# Designing a nanobody against a Microvirgula DUF5666 domain-containing protein

Target, a DUF5666 domain-containing protein from Microvirgula: MLLIAALAGGLALPAQALPPPQAGQLLNVGADAVVAVRLDAVRRDGPSWTIWATVDEVFRAPLRRGDVIQISGFGGDRAPQVGARLVVALERRGAWWSLPSQDQAFPDSPALRAALRRG

Starting nanobody, numbered sequentially rather than by an antibody scheme: QVQLAETGGGLVQPGGARTLSCAASESLSKFINVGWYRQAPGKPRELVAEIINNGNTNYGDSLKGRFTISRDNAANTVNLQMNNLAPEDTALYYCNAERIDDYEVTRYWGQGTQVTVSS

Modelled complex:
């Protein structure tokens, strides 16, 4: 156990004991789905990008690992990179999904996934 | 090469019903979605219905409730049940399927089957 808080020195702890802040952002937005995905294909769709991705892990939703889903609403001038791994919080749009905000998509990481499994 | 073949078109009286069928030359499981579009003379092609790989469906905005899409795995067909047909449903109906090939979405179309609702 680190006793830094018990010492009168005021030593700042590394943030490794805290969950990644992205987990809170993903869990607290009231999304219909929170999933880890790998991007399989992209298409320009007017001002945005639509992606097709395979679900690697489900944290929230009636989705299953291995499902291929379509997600609309990726912003930016550059195409999302095929092969990228992301964790996303999504809204249902009929049989498909949308990304309501760029603040609801983050690079995949072991720490982020572990925090999402706990929450 | 993927081939899609539509059947079931023809002349129908107002209020009548008709089932369209689309047979695919490959297993339907290879496509991320399959469905039906229609094009009336002088109008753009529009979505009628689609069924995605997890079994969920989308319908065109004004068509839900009268039209039902289903998949027949034994026959390897996608079927469109059309009820309570009206003259405004007169159109060329196209089967459509999409597959991911080499990180791009490829769209396949049938040649279309004509449905004519006589007034």
């Amino acid at each position: 156990m680190l006793l830094i808080a018990a010492l009168a020195g005021g030593l700042a702890l590394p943030a490794q004991a805290l969950p990644p802040p992205q987990a809170g952002q993903l869990l607290n937005v009231g999304a219909d789905a929170v999933v880890a995905v790998r991007l399989d294909a992209v298409r320009r769709d007017g001002p945005s990008w639509t992606i097709w991705a395979t679900v690697d892990e489900v944290f929230r939703a009636p989705l299953r690992r291995g499902d291929v889903i379509q997600i609309s609403g990726f912003g930016g001038d550059r195409a999302p990179q095929v092969g990228a791994r992301l964790v996303v919080a999504l809204e249902r749009r009929g049989a498909w999904w949308s990304l309501p905000s760029q603040d609801q998509a983050f690079p995949d990481s072991p720490a982020l996934r572990a925090a999402l499994r706990r929450g | 090469q993927v081939q899609l073949a539509e059947t079931g078109g023809g002349l129908v009286q107002p209020g009548g019903a008709r089932t369209l069928s689309c047979a695919a030359s490959e297993s339907l499981s290879k496509f991320i979605n399959v469905g039906w579009y229609r094009q009336a003379p002088g109008k753009p092609r529009e979505l009628v219905a689609e069924i995605i790989n997890n079994g969920n469906t989308n319908y065109g905005d004004s068509l839900k409730g009268r039209f039902t899409i289903s998949r027949d795995n034994a026959a390897n067909t996608v079927n469109l049940q059309m009820n309570n047909l009206a003259p405004e449903d007169t159109a060329l109906y196209y089967c459509n399927a999409e597959r991911i090939d080499d990180y791009e979405v490829t769209r396949y179309w049938g040649q279309g089957t004509q449905v004519t609702v006589s007034s």

All structures and effects described here come from computation, not from experiment.

## Binder loops around target W52 and W96

Problem: Is predicted affinity left intact when the binder changes I to M at position 32, E to W at 50, N to I at 56 and T to V at 57?

Solution: No, predicted affinity drops sharply. In the starting binder, I32 of CDR1 rests against target W52 and V68. In CDR2, E50 hydrogen-bonds to target W96, while N56 meets target A95 and T57 grazes it. The variant cannot be placed reliably, so the cause is unclear.

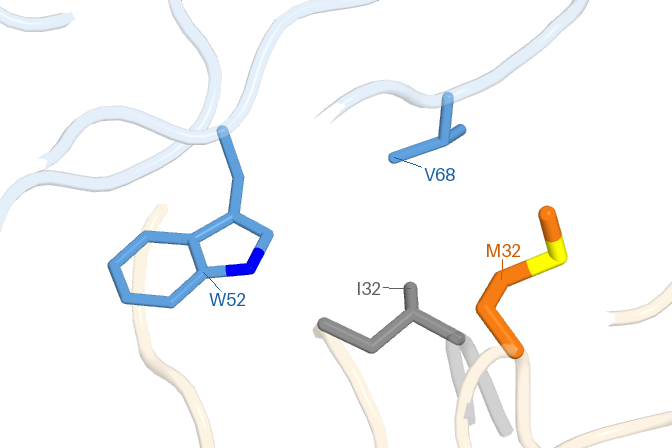
I to M at position 32 is overlaid on the earlier pose near target W52 and V68, with the old side chain gray, the new one orange and target residues blue. Dashes in these pictures mark polar contacts in a single prediction; only those that persist from model to model count as bonds in the text.

Problem: Would N to P at position 33, I to L at 52 and 100, and Y to L at 103 be a predicted gain or loss for binding?

Solution: A large predicted loss. Binder N33 and I52 originally lie against target W96, I100 against target A41 and W52, and Y103 against target V82. No dependable binding mode emerges. Proline may distort CDR1, but its effect is not isolated.

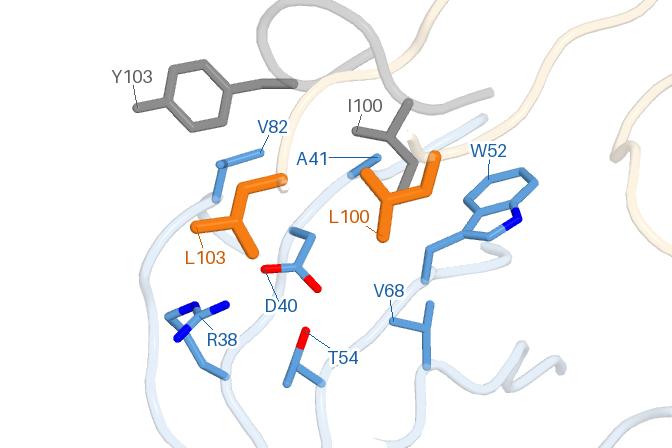
I to L at position 100 and Y to L at 103 appear with target A41, W52 and V82.

Problem: Categorise I to P at position 32, I to F at 100, Y to H at 103 and E to L at 104, taken together, as predicted to be affinity-enhancing, affinity-reducing or affinity-neutral.

Solution: Strongly affinity-reducing, by prediction. Both replaced isoleucines contact target W52, and proline and phenylalanine may fit that surface poorly. With no trustworthy model of the complex, the other substitutions remain suspects too.

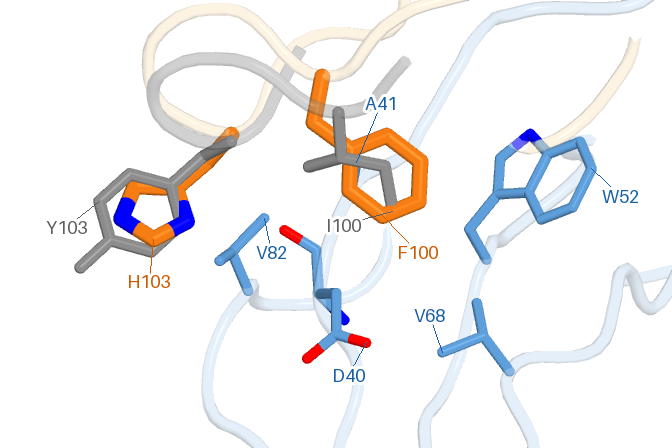
I to F at position 100 and Y to H at 103 are shown beside target A41, W52 and V82.

Problem: Could E to I at position 50, I to Y at 52, N to F at 56 and T to W at 57 cost the binder some of its predicted grip?

Solution: Yes, the predicted grip loosens. These substitutions put aromatic rings opposite target A95 and W96 and remove the glutamate that hydrogen-bonds to that tryptophan. Crowding is plausible, though the new contacts are uncertain.

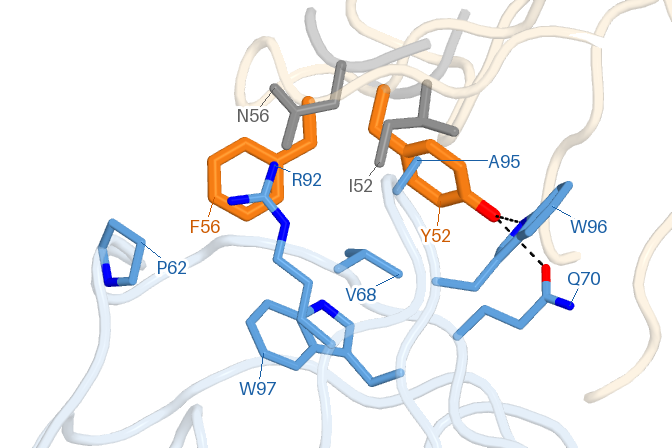
I to Y at position 52 and N to F at 56 appear near target A95, W96 and W97.

Problem: Does V to L at position 105 leave predicted affinity intact?

Solution: No, predicted affinity falls steeply. Binder V105 in CDR3 sits against target W52, and with leucine the binder finds no convincing placement. Both side chains are hydrophobic, which suggests that valine's compact, beta-branched shape matters.

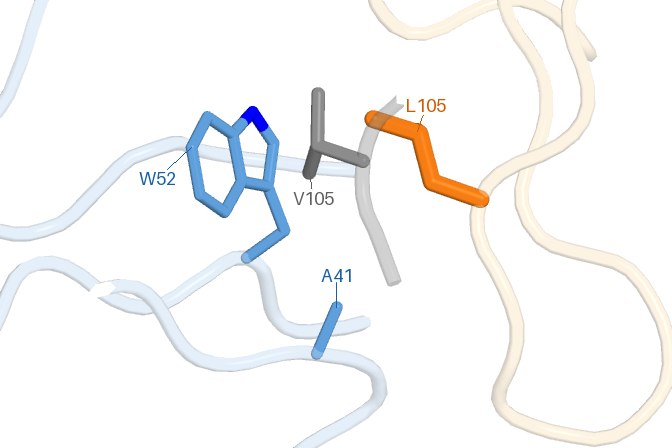
V to L at position 105 is shown with target A41 and W52.

Problem: Would I to Y at position 32 with N to F at 33 be a gain or a loss for modelled binding?

Solution: A large modelled loss. The original CDR1 residues contact target W52, V68 and W96. Aromatic rings can pair well with tryptophan, but these may be too bulky, an inference with no reliable structure to confirm it.

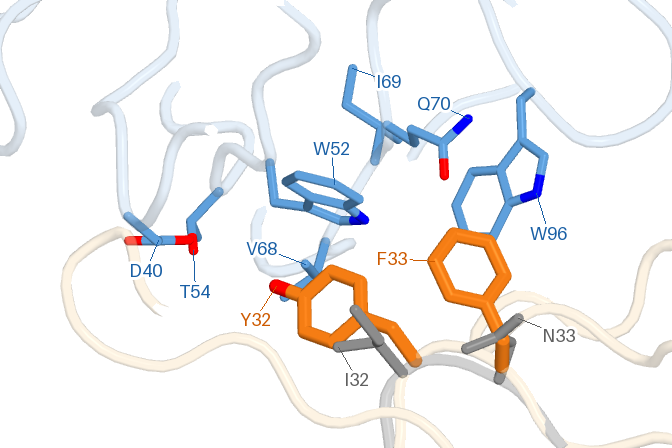
I to Y at position 32 and N to F at 33 are overlaid on the earlier pose near target W52, V68 and W96.

Problem: Is I to E at position 52 expected to enhance affinity, reduce it or be neutral?

Solution: It is expected to reduce affinity greatly. Binder I52 lies against target A95 and W96. The glutamate's placement is unresolved, but burying a charge on this largely nonpolar patch is probably costly. The starting design remains the running best.

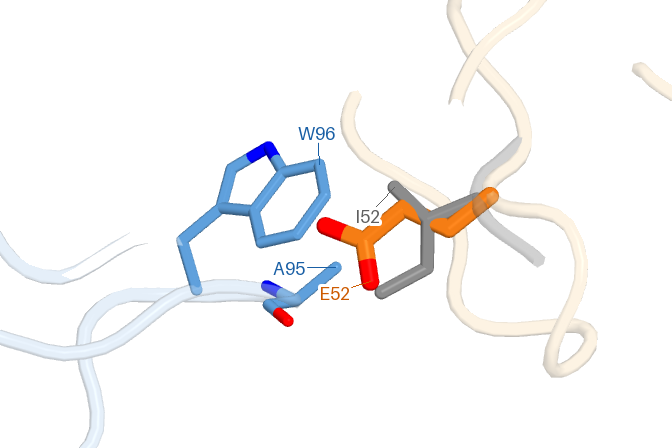
I to E at position 52 is overlaid on the earlier pose beside target A95 and W96.

## The target strand at D40 to V42 and the loop at A95

Problem: Could I to T at position 52 with Y to G at 103 weaken the binder's predicted grip?

Solution: No, the predicted grip tightens, and this variant becomes the running best. Binder T52 keeps contact with target W96 but leaves A95. Binder G103 gives up the tyrosine's contact with target V82 and forms a backbone-to-backbone hydrogen bond with target V42. Elsewhere, binder N54 gains contact with target D67, and binder I100 with target D40. Glycine may let CDR3 approach the strand more closely, though neither substitution is tested alone.

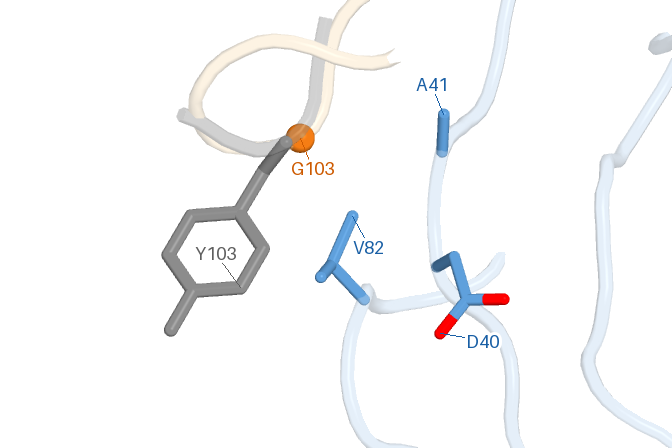
Y to G at position 103 is shown with target D40, A41 and V82.

Problem: Do T to G at position 52 and N to S at 56 leave computed affinity intact?

Solution: Yes, computed affinity is about the same. The smaller residues only brush target W96 and A95, where their predecessors make fuller contact, so those particular contacts may contribute little. The running best keeps T52 and N56.

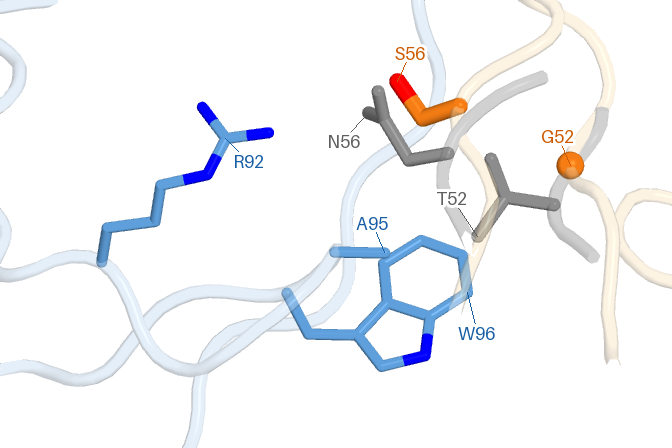
T to G at position 52 and N to S at 56 appear with target R92, A95 and W96.

Problem: Would I to P at position 100 be a predicted gain or loss for binding?

Solution: A large predicted loss. Binder I100 covers target D40 and A41, and the proline variant has no well-defined docking position. Proline shortens the hydrophobic reach and restricts the backbone, either of which could unsettle CDR3.

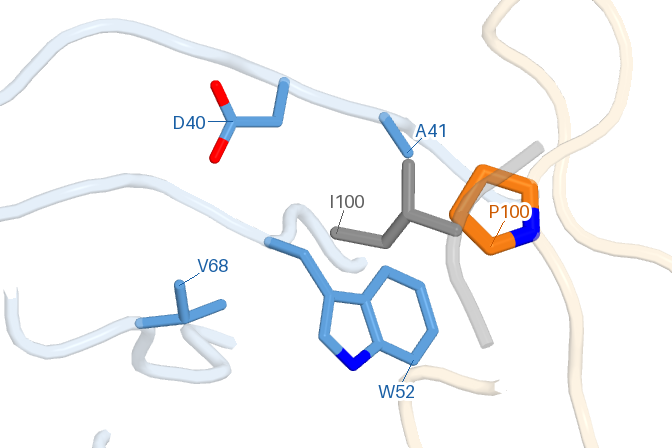
I to P at position 100 is shown among target D40, A41, W52 and V68.

## Target P62 to I69 and the neighbouring tryptophans

Problem: Categorise the predicted effect of N to D at position 54: affinity-enhancing, affinity-reducing or affinity-neutral.

Solution: The prediction is affinity-reducing. Binder N54 lies against target D67. Aspartate is nearly the same size but negatively charged, so repulsion is the likely reason, although the variant's contacts cannot be established.

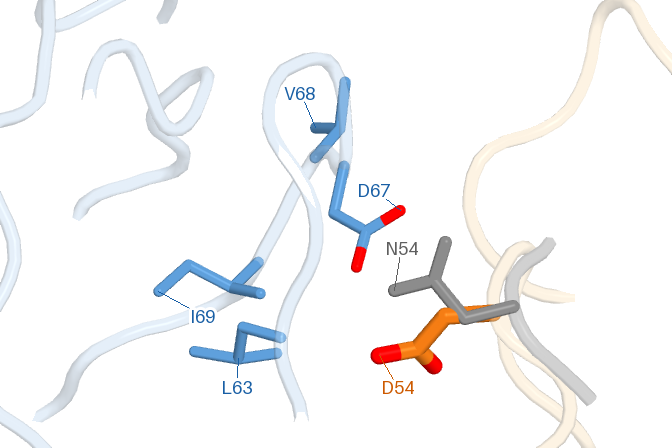
N to D at position 54 appears beside target L63, D67, V68 and I69.

Problem: Could I to V at position 32 with N to F at 56 cost the binder some modelled grip?

Solution: No, the modelled grip tightens, and both substitutions join the running best. Binder V32 keeps target V68 but loses W52. Whereas binder N56 rests on target A95 alone, F56 also reaches target L63, R92 and W97, and binder T52 regains target A95. The ring plausibly buries more nonpolar surface, but valine's share is not separated. F56 also belongs to the earlier losing CDR2 combination, so a poor group can conceal an acceptable member.

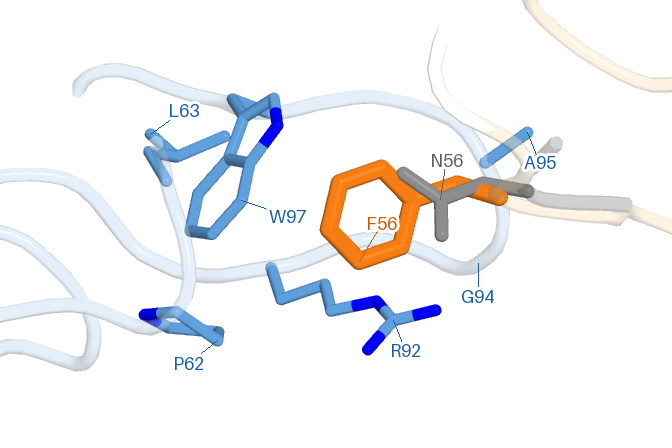
N to F at position 56 is shown with target L63, R92, A95 and W97.

Problem: Does predicted affinity stay intact with E to S at position 50, T to S at 52, F to E at 56 and V to S at 105?

Solution: No, predicted affinity drops sharply. In the running best, E50 and T52 contact target W96, F56 lies against target W97 and its neighbours, and V105 meets target W52. Small or charged replacements probably strip away much of this packing, and no credible complex results.

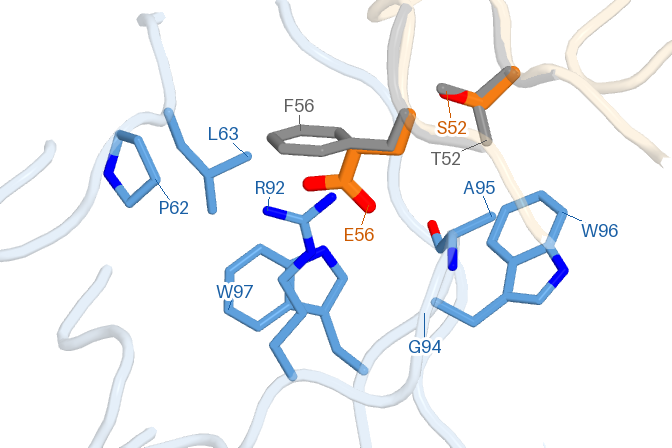
F to E at position 56 and T to S at 52 are overlaid on the earlier pose near target R92, A95, W96 and W97.

Problem: Would N to K at position 53 with E to Y at 104 be a gain or a loss for computed binding?

Solution: A computed loss. Binder N53 grazes target V68, whereas K53 makes no lasting contact. Binder Y104, like the glutamate, merely skims target A41. Binder N54 also trades its hydrogen bond to target D67 for one to the V68 backbone, which may reflect a less favorable loop position.

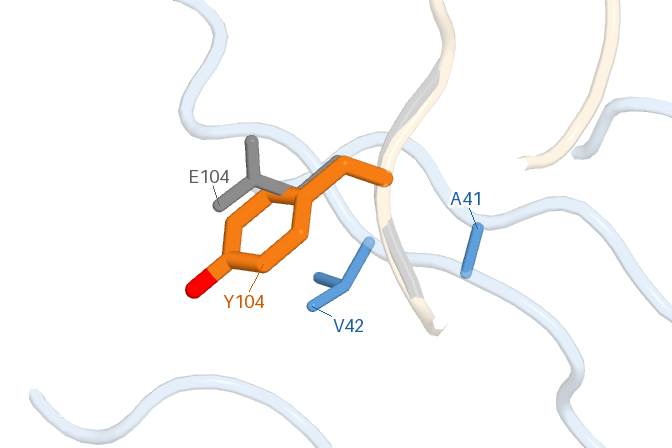
E to Y at position 104 appears with target A41 and V42.

Problem: Is N to S at position 53 predicted to be affinity-enhancing, affinity-reducing or affinity-neutral?

Solution: It is predicted to be affinity-enhancing, and S53 enters the running best. Both asparagine and serine touch target V68 only lightly, so the contacts do not explain the gain.

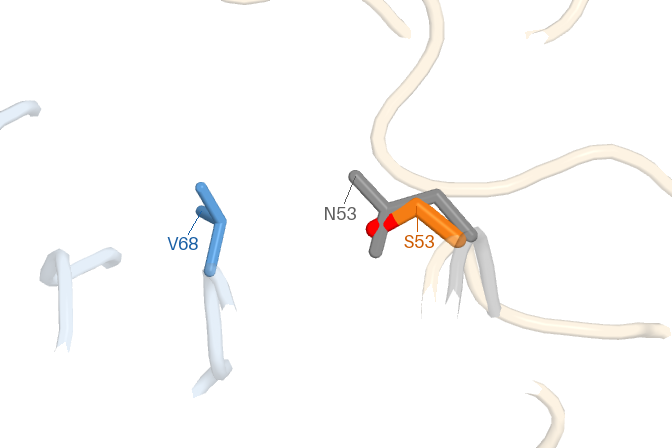
N to S at position 53 is shown beside target V68.

Problem: Could V to S at position 32, N to Y at 58, E to I at 104 and V to F at 105 loosen the predicted grip?

Solution: Yes, the predicted grip loosens greatly, and the binder docks differently. Binder position 32 loses target V68. Position 58 leaves target G94 and A95, including its hydrogen bond to the A95 backbone, for target R43, W52 and Q70. Position 105 moves from target W52 to R44 and W49, and binder I104 grazes target R78. New contacts need not make up for those abandoned.

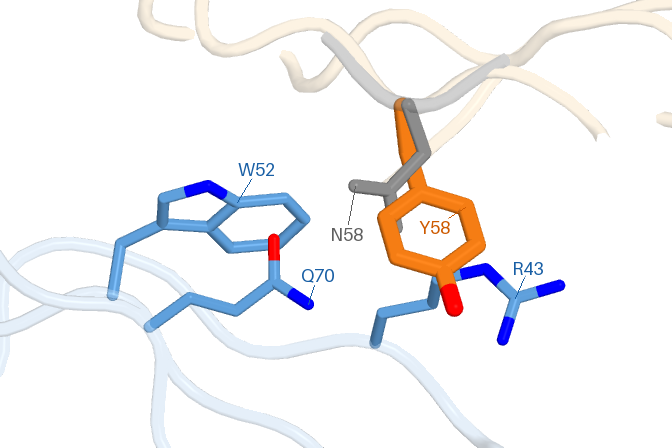
N to Y at position 58 appears with target R43, W52 and Q70, with the old binder overlaid on the new pose.

Problem: Do N to S at position 33, V to Q at 34, N to Y at 54 and N to S at 58 leave predicted affinity intact?

Solution: Predicted affinity actually increases, and the whole set joins the running best. Binder Y54 keeps the contact with target D67, adds target L63 and I69, and hydrogen-bonds to target W97 and the A95 backbone. Binder S58 packs less than asparagine but retains its hydrogen bond to that backbone. Binder S33 lets go of target W96, position 34 still has no stable contact, and binder F56 shifts from target L63 to P62. Tyrosine's ring and hydroxyl seem suited to this mixed polar and nonpolar patch, though its contribution is not isolated.

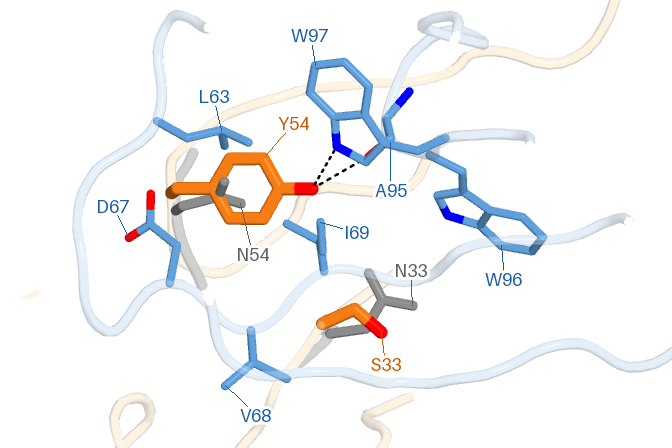
N to Y at position 54 and N to S at 33 are shown with target L63, D67, I69, A95, W96 and W97.

Problem: Would Y to M at position 54, I to L at 100, G to A at 103 and V to L at 105 be a predicted gain or loss for binding?

Solution: A large predicted loss, with no reliable bound arrangement. Methionine lacks the ring and hydroxyl of binder Y54, and the CDR3 substitutions alter residues facing target D40, A41 and W52. Leucine at 105 is very damaging alone in the starting design and may be so here.

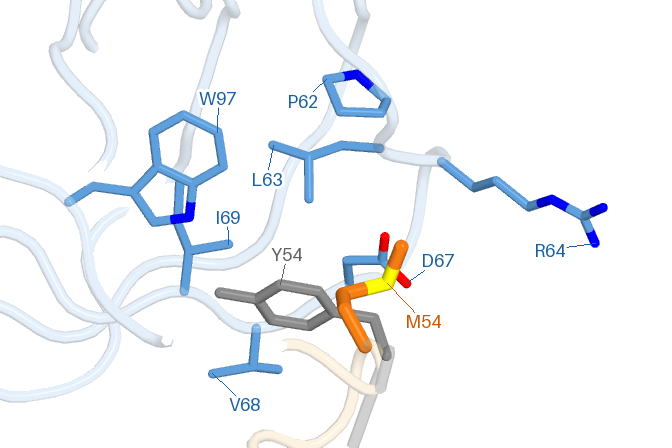
Y to M at position 54 is overlaid on the earlier pose near target L63, D67, I69 and W97.

## The whole interface

The overall best design differs from the start by V32, S33, Q34, T52, S53, Y54, F56, S58 and G103. It is predicted to bind far better, with moderate confidence in its modelled interface.

Its sequence: QVQLAETGGGLVQPGGARTLSCAASESLSKFVSQGWYRQAPGKPRELVAEITSYGFTSYGDSLKGRFTISRDNAANTVNLQMNNLAPEDTALYYCNAERIDDGEVTRYWGQGTQVTVSS

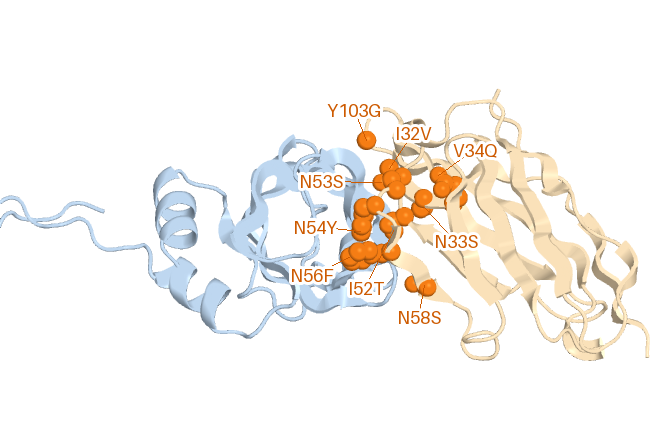
The final complex shows the target in pale blue and the binder in pale orange, with side chains that differ from the start as orange spheres.

The predictions favor aromatic side chains at binder positions 54 and 56: tyrosine against target L63, D67 and I69, with hydrogen bonds to target A95 and W97, and phenylalanine against target P62, R92, A95 and W97. Target A95 is a hub, contacted by binder E50 and T52 and hydrogen-bonded through its backbone to binder S58 and the T57 backbone. Small, uncharged residues suit binder positions 52 and 53.

Elsewhere, the predictions favor beta-branched hydrophobic residues on the binder: V32 against target V68, I100 against target D40, A41 and W52, and V105 against target W52, accompanied by glycine at 103. They disfavor negative charge at 52 or 54, proline at 100 and even the modest enlargement to leucine at 105. Less certainly, since the evidence comes from combinations, they also disfavor crowding several bulky rings into positions 32 and 33 or positions 52, 56 and 57.